# Editing an antibody Fv against a ribonuclease P protein

The starting design was an antibody Fv modelled against the protein component of ribonuclease P from Thermacetogenium phaeum. All structures and binding effects described here came from computation, not experiment.

Target: MLRKELRLRKNADFKNVYENGRSVAGRYVSIYYIKRGDQKGTRIGIVAGKKVGGAVTRNRVKRVLREILSHYQDLLCEEHDIVVVARKRLLTAEFHKISADVGNILKGCGLLKGM

Starting design: VH: EVQLVQSGAEVKKPGASVKVSCKASGYISEFSFTYWVRQAPGQGLEWIGEIFELEGETNFNEKFKSRATLTVDTSTSTAYLELSSLRSEDTAVYYCARLYRQTYWGQGTLVTVSS VL: DIQMTQSPSSLSASVGDRVTITCKASQNVSFYLAWFQQKPGKAPKGLIRSASILNSGVPSRFSGSGSGTDFTLTISSLQPEDFATYYCQQYYDDPLTFGQGTKVEIK

Numbering runs sequentially along each chain, not by an antibody scheme. Binder residues are marked heavy or light; the rest belong to the target.

Both chains sat against the target's first helix. Light Asp93 paired with Lys10 just ahead of it, light Tyr32 covered its first turns, and light Arg49 and light Ser50 hydrogen-bonded to Asn20 at its far end. Heavy Phe33, heavy Tyr35 and heavy Glu50 gathered around Lys15, while heavy Phe31 lay against Tyr18 and the neighbouring sheet. CDR-H2 ran along Val47 to Lys50, with heavy Glu55 forming a salt bridge to Lys62.

## Step 1: light Y92W

Light Tyr92 in CDR-L3, which rested against Lys10, became tryptophan. The variant ranked far worse than the starting design. It could not be placed reliably on the target, so excess bulk from the indole was only a guess at the cause.

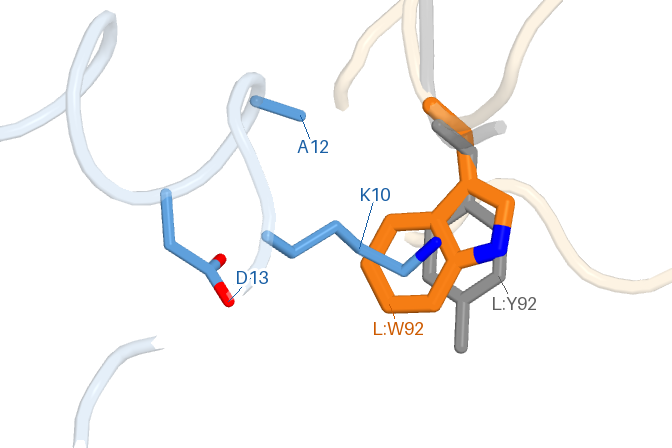
Light Y92W beside Lys10, Ala12 and Asp13, with the old side chain gray, the new one orange and target residues blue. Throughout, dashed lines are the polar contacts of just the one model drawn; a bond that most other predictions lack is treated as absent in the text.

## Step 2: heavy L99R

Arginine replaced heavy Leu99, a CDR-H3 residue lying against Lys15 and Glu19. The edit was predicted to be harmless, and the starting design remained the incumbent. The arginine kept only Glu19, heavy Tyr35 switched its hydrogen bond from Lys15 to Glu19, and heavy Glu50 let go of Asn11. New bonds to the backbone of Glu19 and Lys50 may have balanced the losses.

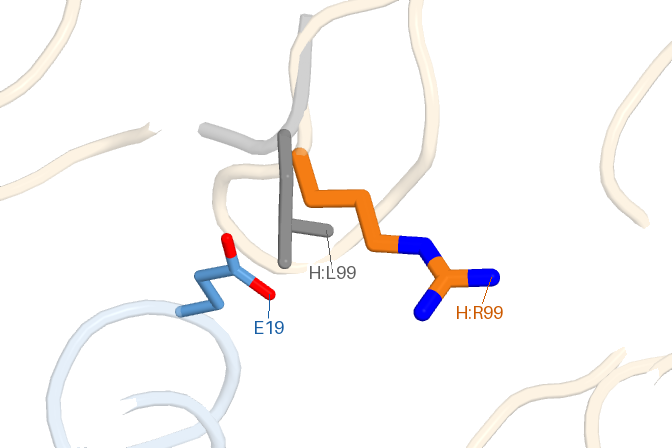
Heavy L99R near Glu19, with the old binder laid onto the new pose.

## Step 3: light F31Y

Light Phe31 in CDR-L1 touched Asn16, and this edit gave its ring a hydroxyl. The ranking hardly moved. The tyrosine made no lasting target contact, and heavy Tyr35 no longer packed against Lys15, suggesting that neither piece of packing mattered much.

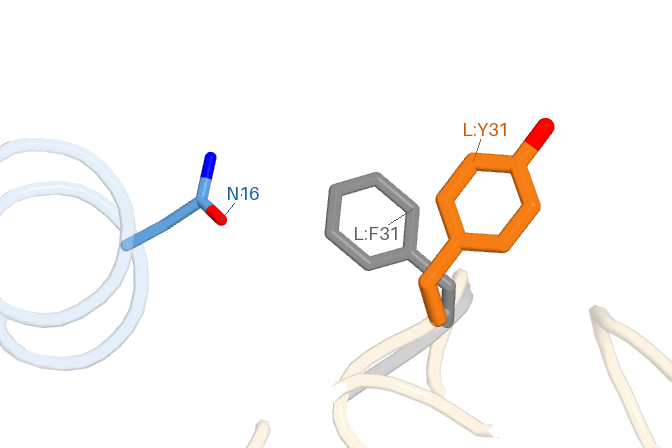
Light F31Y beside Asn16.

## Step 4: heavy R101W

Heavy Arg101 in CDR-H3, which only grazed Glu19, was changed to tryptophan. The predicted loss was large. No dependable binding pose emerged, and the arginine's faint contact did not explain why. Perhaps a rigid ring could not fit where a flexible, charged chain had been.

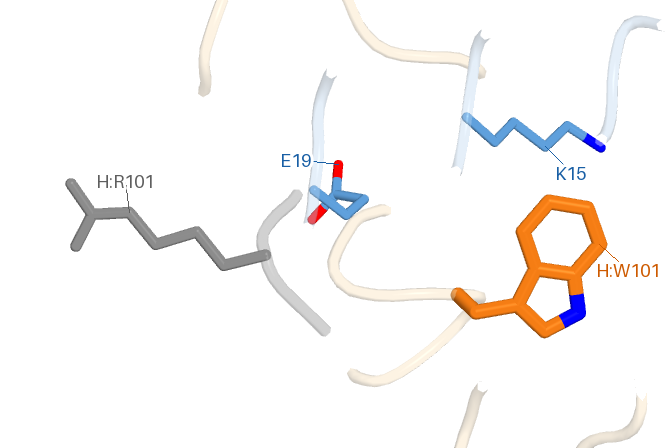
Heavy R101W near Lys15 and Glu19, with the variant laid onto the earlier design's pose.

## Step 5: heavy L54I

In CDR-H2, heavy Leu54 lay over Val47 and Gly49 and shared a main-chain hydrogen bond with Lys50. Isoleucine in its place ranked better, and this design became the incumbent. Those contacts all survived, while new packing appeared between heavy Phe52 and Val47, heavy Phe33 and Asn11, and light Arg49 and Glu19. Beta-branched residues favor extended backbones, so isoleucine may have steadied the loop against the end of the target's strand.

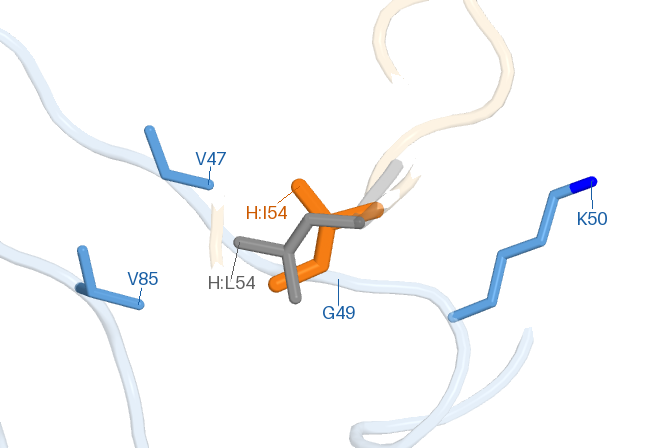
Heavy L54I with Val47, Gly49, Lys50 and Val85.

## Step 6: light Y32I

Isoleucine was tried in place of light Tyr32, which covered Ala12, Asp13 and Asn16 from CDR-L1 and hydrogen-bonded to Asp13. This was predicted to be very harmful. The variant found no convincing position, plausibly because isoleucine offered the helix neither a broad ring nor a hydroxyl.

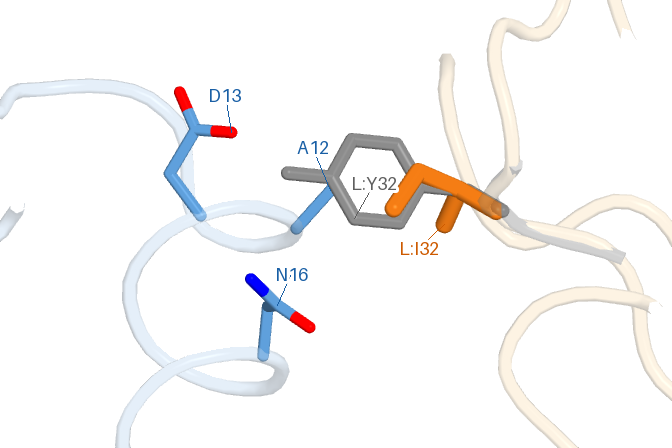
Light Y32I near Ala12, Asp13 and Asn16, with the variant laid onto the earlier design's pose.

## Step 7: heavy F33W

Heavy Phe33 in CDR-H1, by now against Asn11 and Lys15, was enlarged to tryptophan. A predicted gain followed, and the edit joined heavy L54I in the incumbent. The tryptophan hydrogen-bonded to Asn11 and spread over Phe14, Lys15 and Tyr18. The backbone of heavy Phe31 also bonded to Tyr18, and light Tyr91 to Glu19, although light Tyr32 lost its packing with Asp13. The indole probably suited this site because it could span successive helical turns while offering a hydrogen-bond donor.

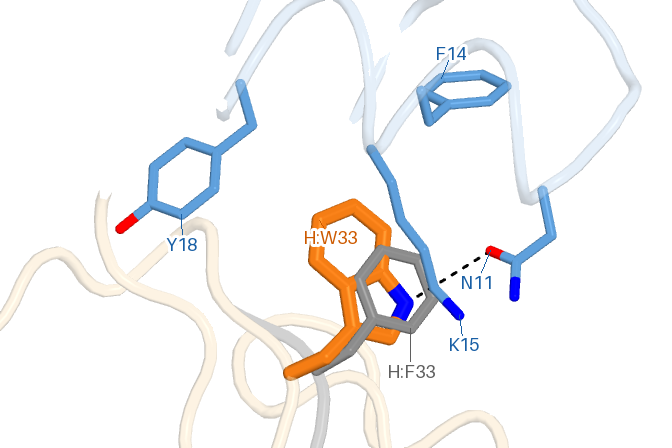
Heavy F33W with Asn11, Phe14, Lys15 and Tyr18.

## Step 8: heavy S32I/E50R

Heavy Ser32, touching Tyr18, became isoleucine, while heavy Glu50, hydrogen-bonded to Asn11 and salt-bridged to Lys15, became arginine. Together they ranked far worse than the incumbent. The isoleucine still met Tyr18, but the arginine merely leaned on Asn11, and heavy Phe31 came away from Tyr18 and the target's Tyr32. Reversing the charge beside Lys15 was the obvious suspect, though crowding by the isoleucine was also possible; neither edit was tested alone.

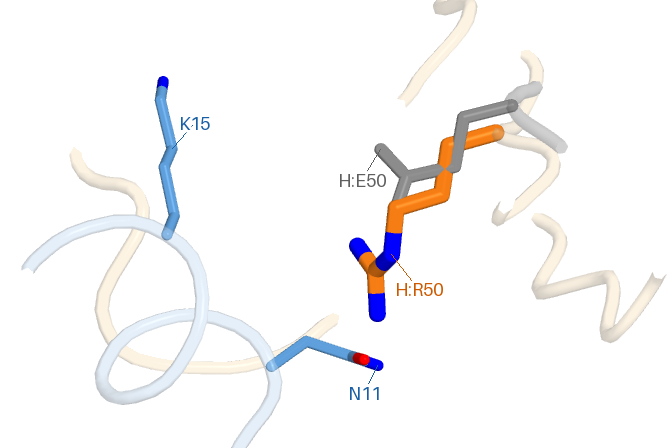
Heavy E50R beside Asn11 and Lys15.

## Step 9: heavy F31G

Glycine replaced heavy Phe31, whose ring sat among the target's Phe14, Tyr18, Tyr32 and Val83 and whose backbone bonded to Tyr18. The change was predicted to be harmful. Glycine scarcely reached Tyr18, heavy Leu99 lost that residue, and heavy Glu50 lost its bond to Asn11. Uncovering this hydrophobic patch was the likely cost, perhaps along with a looser CDR-H1.

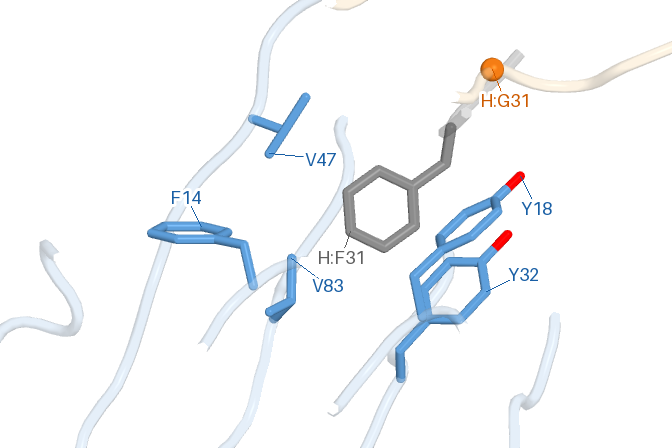
Heavy F31G with the target's Phe14, Tyr18, Tyr32, Val47 and Val83.

## Step 10: heavy R101K

In the incumbent, heavy Arg101 now hydrogen-bonded to the backbone of Tyr18 and Gly21. Swapping it for lysine brought neither a predicted gain nor a loss, so arginine stayed. Lysine only brushed Tyr18, Glu19 and Gly21, which implied that those particular hydrogen bonds were dispensable.

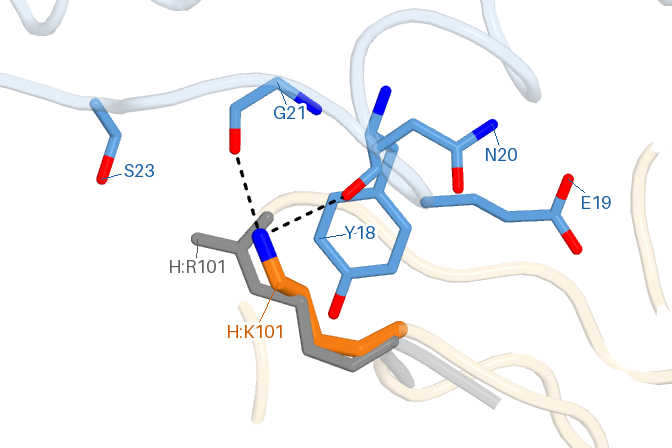
Heavy R101K near Tyr18, Glu19, Asn20, Gly21 and Ser23.

## Step 11: heavy R101T

The same heavy Arg101, with its bonds to Tyr18 and Gly21, was changed to threonine. This design ranked far worse and had no trustworthy pose. With lysine tolerated but neither threonine nor tryptophan, the position seemed to need a long, flexible, positive side chain. Such a charge would suit the exposed carbonyls at the helix's C-terminal end, as well as nearby Glu19.

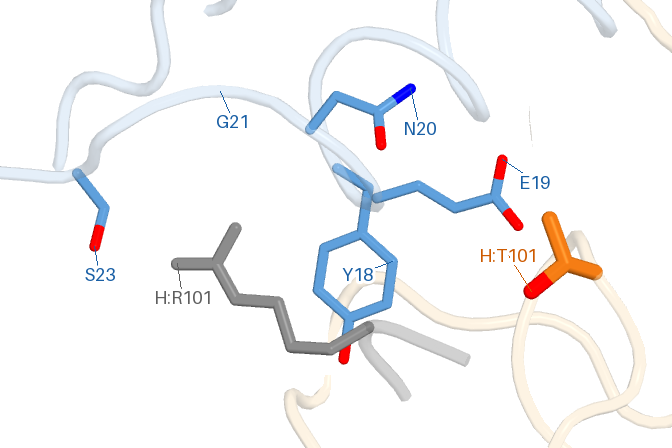
Heavy R101T near Tyr18 through Gly21 and Ser23, with the variant laid onto the earlier design's pose.

## Step 12: heavy E30D/E57T

Heavy Glu30 in CDR-H1, by this point only skimming Lys51, was shortened to aspartate, and heavy Glu57 in CDR-H2, which had no stable target partner, became threonine. The pair was predicted to be helpful and was carried forward. The aspartate formed a salt bridge with Lys51, while the threonine remained unengaged. Heavy Tyr100 took over from heavy Leu99 against Tyr18, light Tyr32 regained its packing with Asp13, and heavy Phe31 lost Val83. The shorter acid may have met Lys51 more neatly, but its share could not be separated from the threonine's.

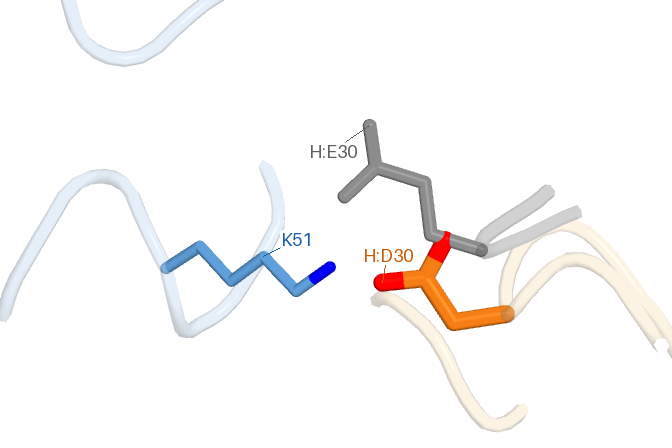
Heavy E30D beside Lys51.

## Step 13: light L96I

Light Leu96 in CDR-L3, in marginal contact with Lys15, became isoleucine. The variant ranked level with the incumbent and was not kept. Isoleucine was just as peripheral, so moving the branch point probably changed little that the target could feel.

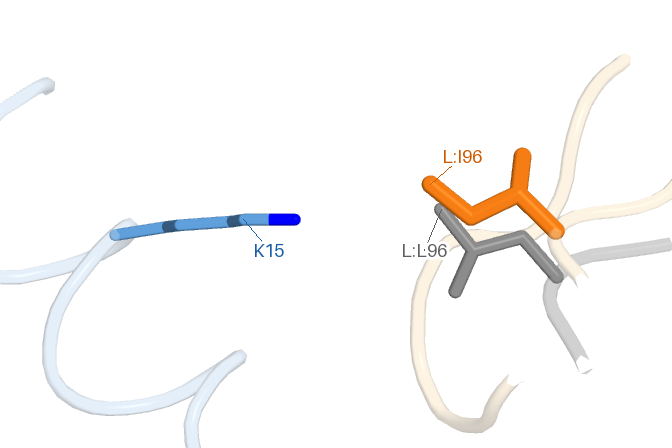
Light L96I near Lys15.

## Step 14: heavy Y100N/light Y92N

Asparagine replaced both heavy Tyr100, which lay against Tyr18, and light Tyr92, which held Lys10 through packing and a backbone hydrogen bond. The combination was predicted to be harmless, leaving the incumbent in place. Each asparagine hydrogen-bonded to its predecessor's partner, heavy Ser29 reached Tyr18, and light Asp93 lost its salt bridge to Lys10. The new contacts apparently made up for the old.

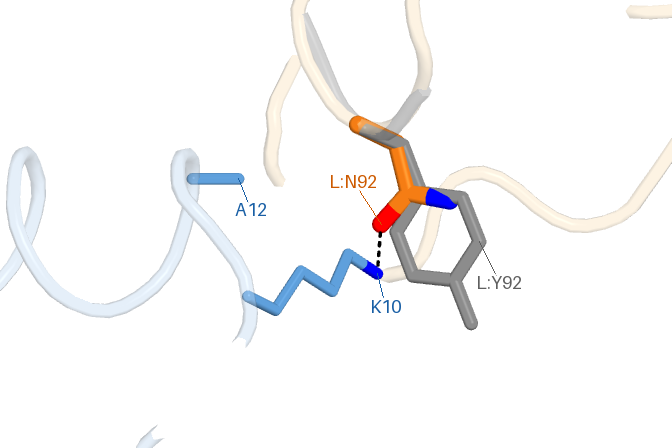
Light Y92N, one edit of the pair, with Lys10 and Ala12.

## Step 15: light Y92N

Light Tyr92, against Lys10, was next changed to asparagine alone. The ranking was essentially unchanged. Asparagine again hydrogen-bonded to Lys10, and this time the light Asp93 salt bridge survived. A ring thus seemed unnecessary here, which fitted the idea that tryptophan had been too large.

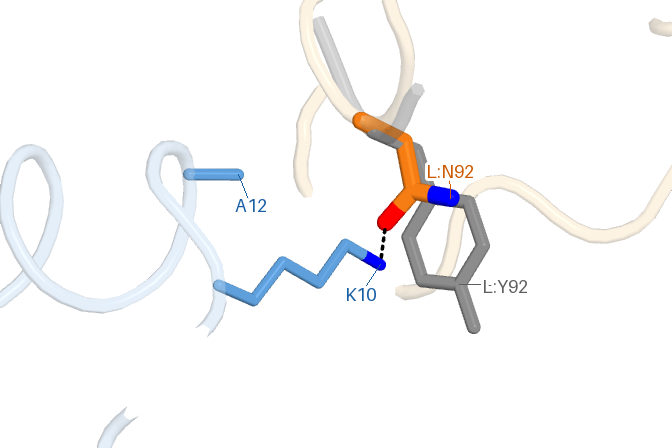
Light Y92N beside Lys10 and Ala12.

## Step 16: heavy Y100N/light D94N

Heavy Tyr100, against Tyr18, became asparagine together with light Asp94, a CDR-L3 residue without a regular target contact. This pair ranked about the same as the incumbent and was not retained. Heavy Asn100 hydrogen-bonded to Tyr18, while light Asn94 found no partner. Heavy Trp33 lost its bond to Asn11 and heavy Phe31 recovered Val83, seemingly an even exchange overall.

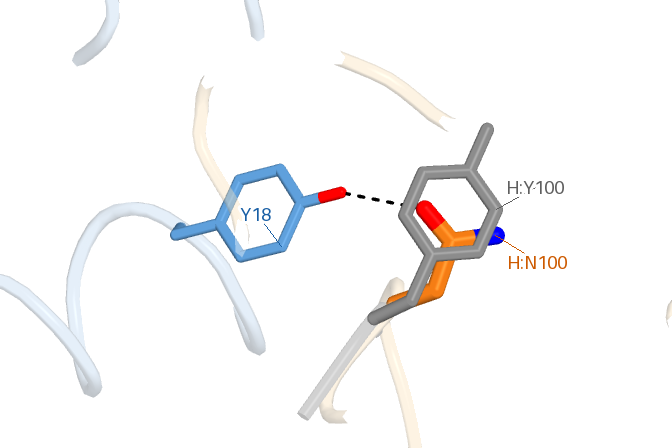
Heavy Y100N beside Tyr18.

## The resulting design: heavy E30D/F33W/L54I/E57T

The best design was the one from step 12, which also carried the edits of steps 5 and 7 and left the light chain unchanged. It ranked far better than the start, and its interface was predicted with confidence.

Final design: VH: EVQLVQSGAEVKKPGASVKVSCKASGYISDFSWTYWVRQAPGQGLEWIGEIFEIEGTTNFNEKFKSRATLTVDTSTSTAYLELSSLRSEDTAVYYCARLYRQTYWGQGTLVTVSS VL: DIQMTQSPSSLSASVGDRVTITCKASQNVSFYLAWFQQKPGKAPKGLIRSASILNSGVPSRFSGSGSGTDFTLTISSLQPEDFATYYCQQYYDDPLTFGQGTKVEIK

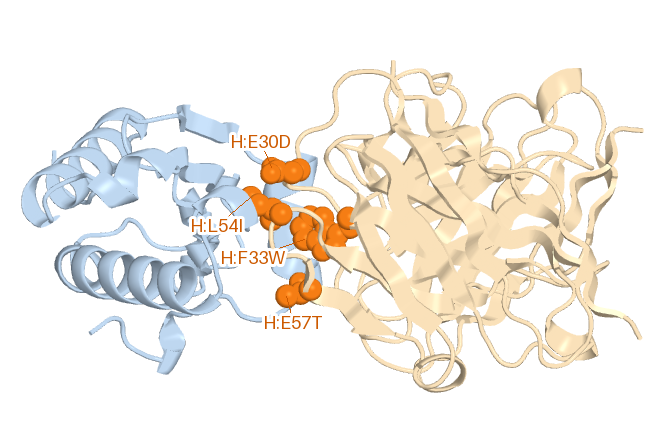
The whole final complex, with the target pale blue, the binder pale orange and side chains that differ from the start as orange spheres.

## What this target wanted from a binder

The predictions favored aromatic cover along the first helix: tryptophan at heavy 33 across Asn11 to Tyr18, phenylalanine at heavy 31 against Tyr18 and the sheet, and tyrosine at light 32 over Ala12, Asp13 and Asn16. At heavy 54, beside Val47 and Gly49, they preferred isoleucine to leucine.

Around that core, the favored design met basic residues with acids: heavy Asp30 with Lys51, heavy Glu50 with Lys15, heavy Glu55 with Lys62 and light Asp93 with Lys10. None of these acids was edited alone, and the last bridge was once lost without a net predicted cost. Heavy 101 called for arginine or lysine, whereas heavy 99 and 100 and light 31, 94 and 96 tolerated the edits tried, and light 92 accepted asparagine.

The predictions argued against removing the rings at heavy 31 or light 32, against tryptophan at light 92, against tryptophan or threonine at heavy 101, and against combining a bulkier heavy 32 with a positive heavy 50 next to Lys15.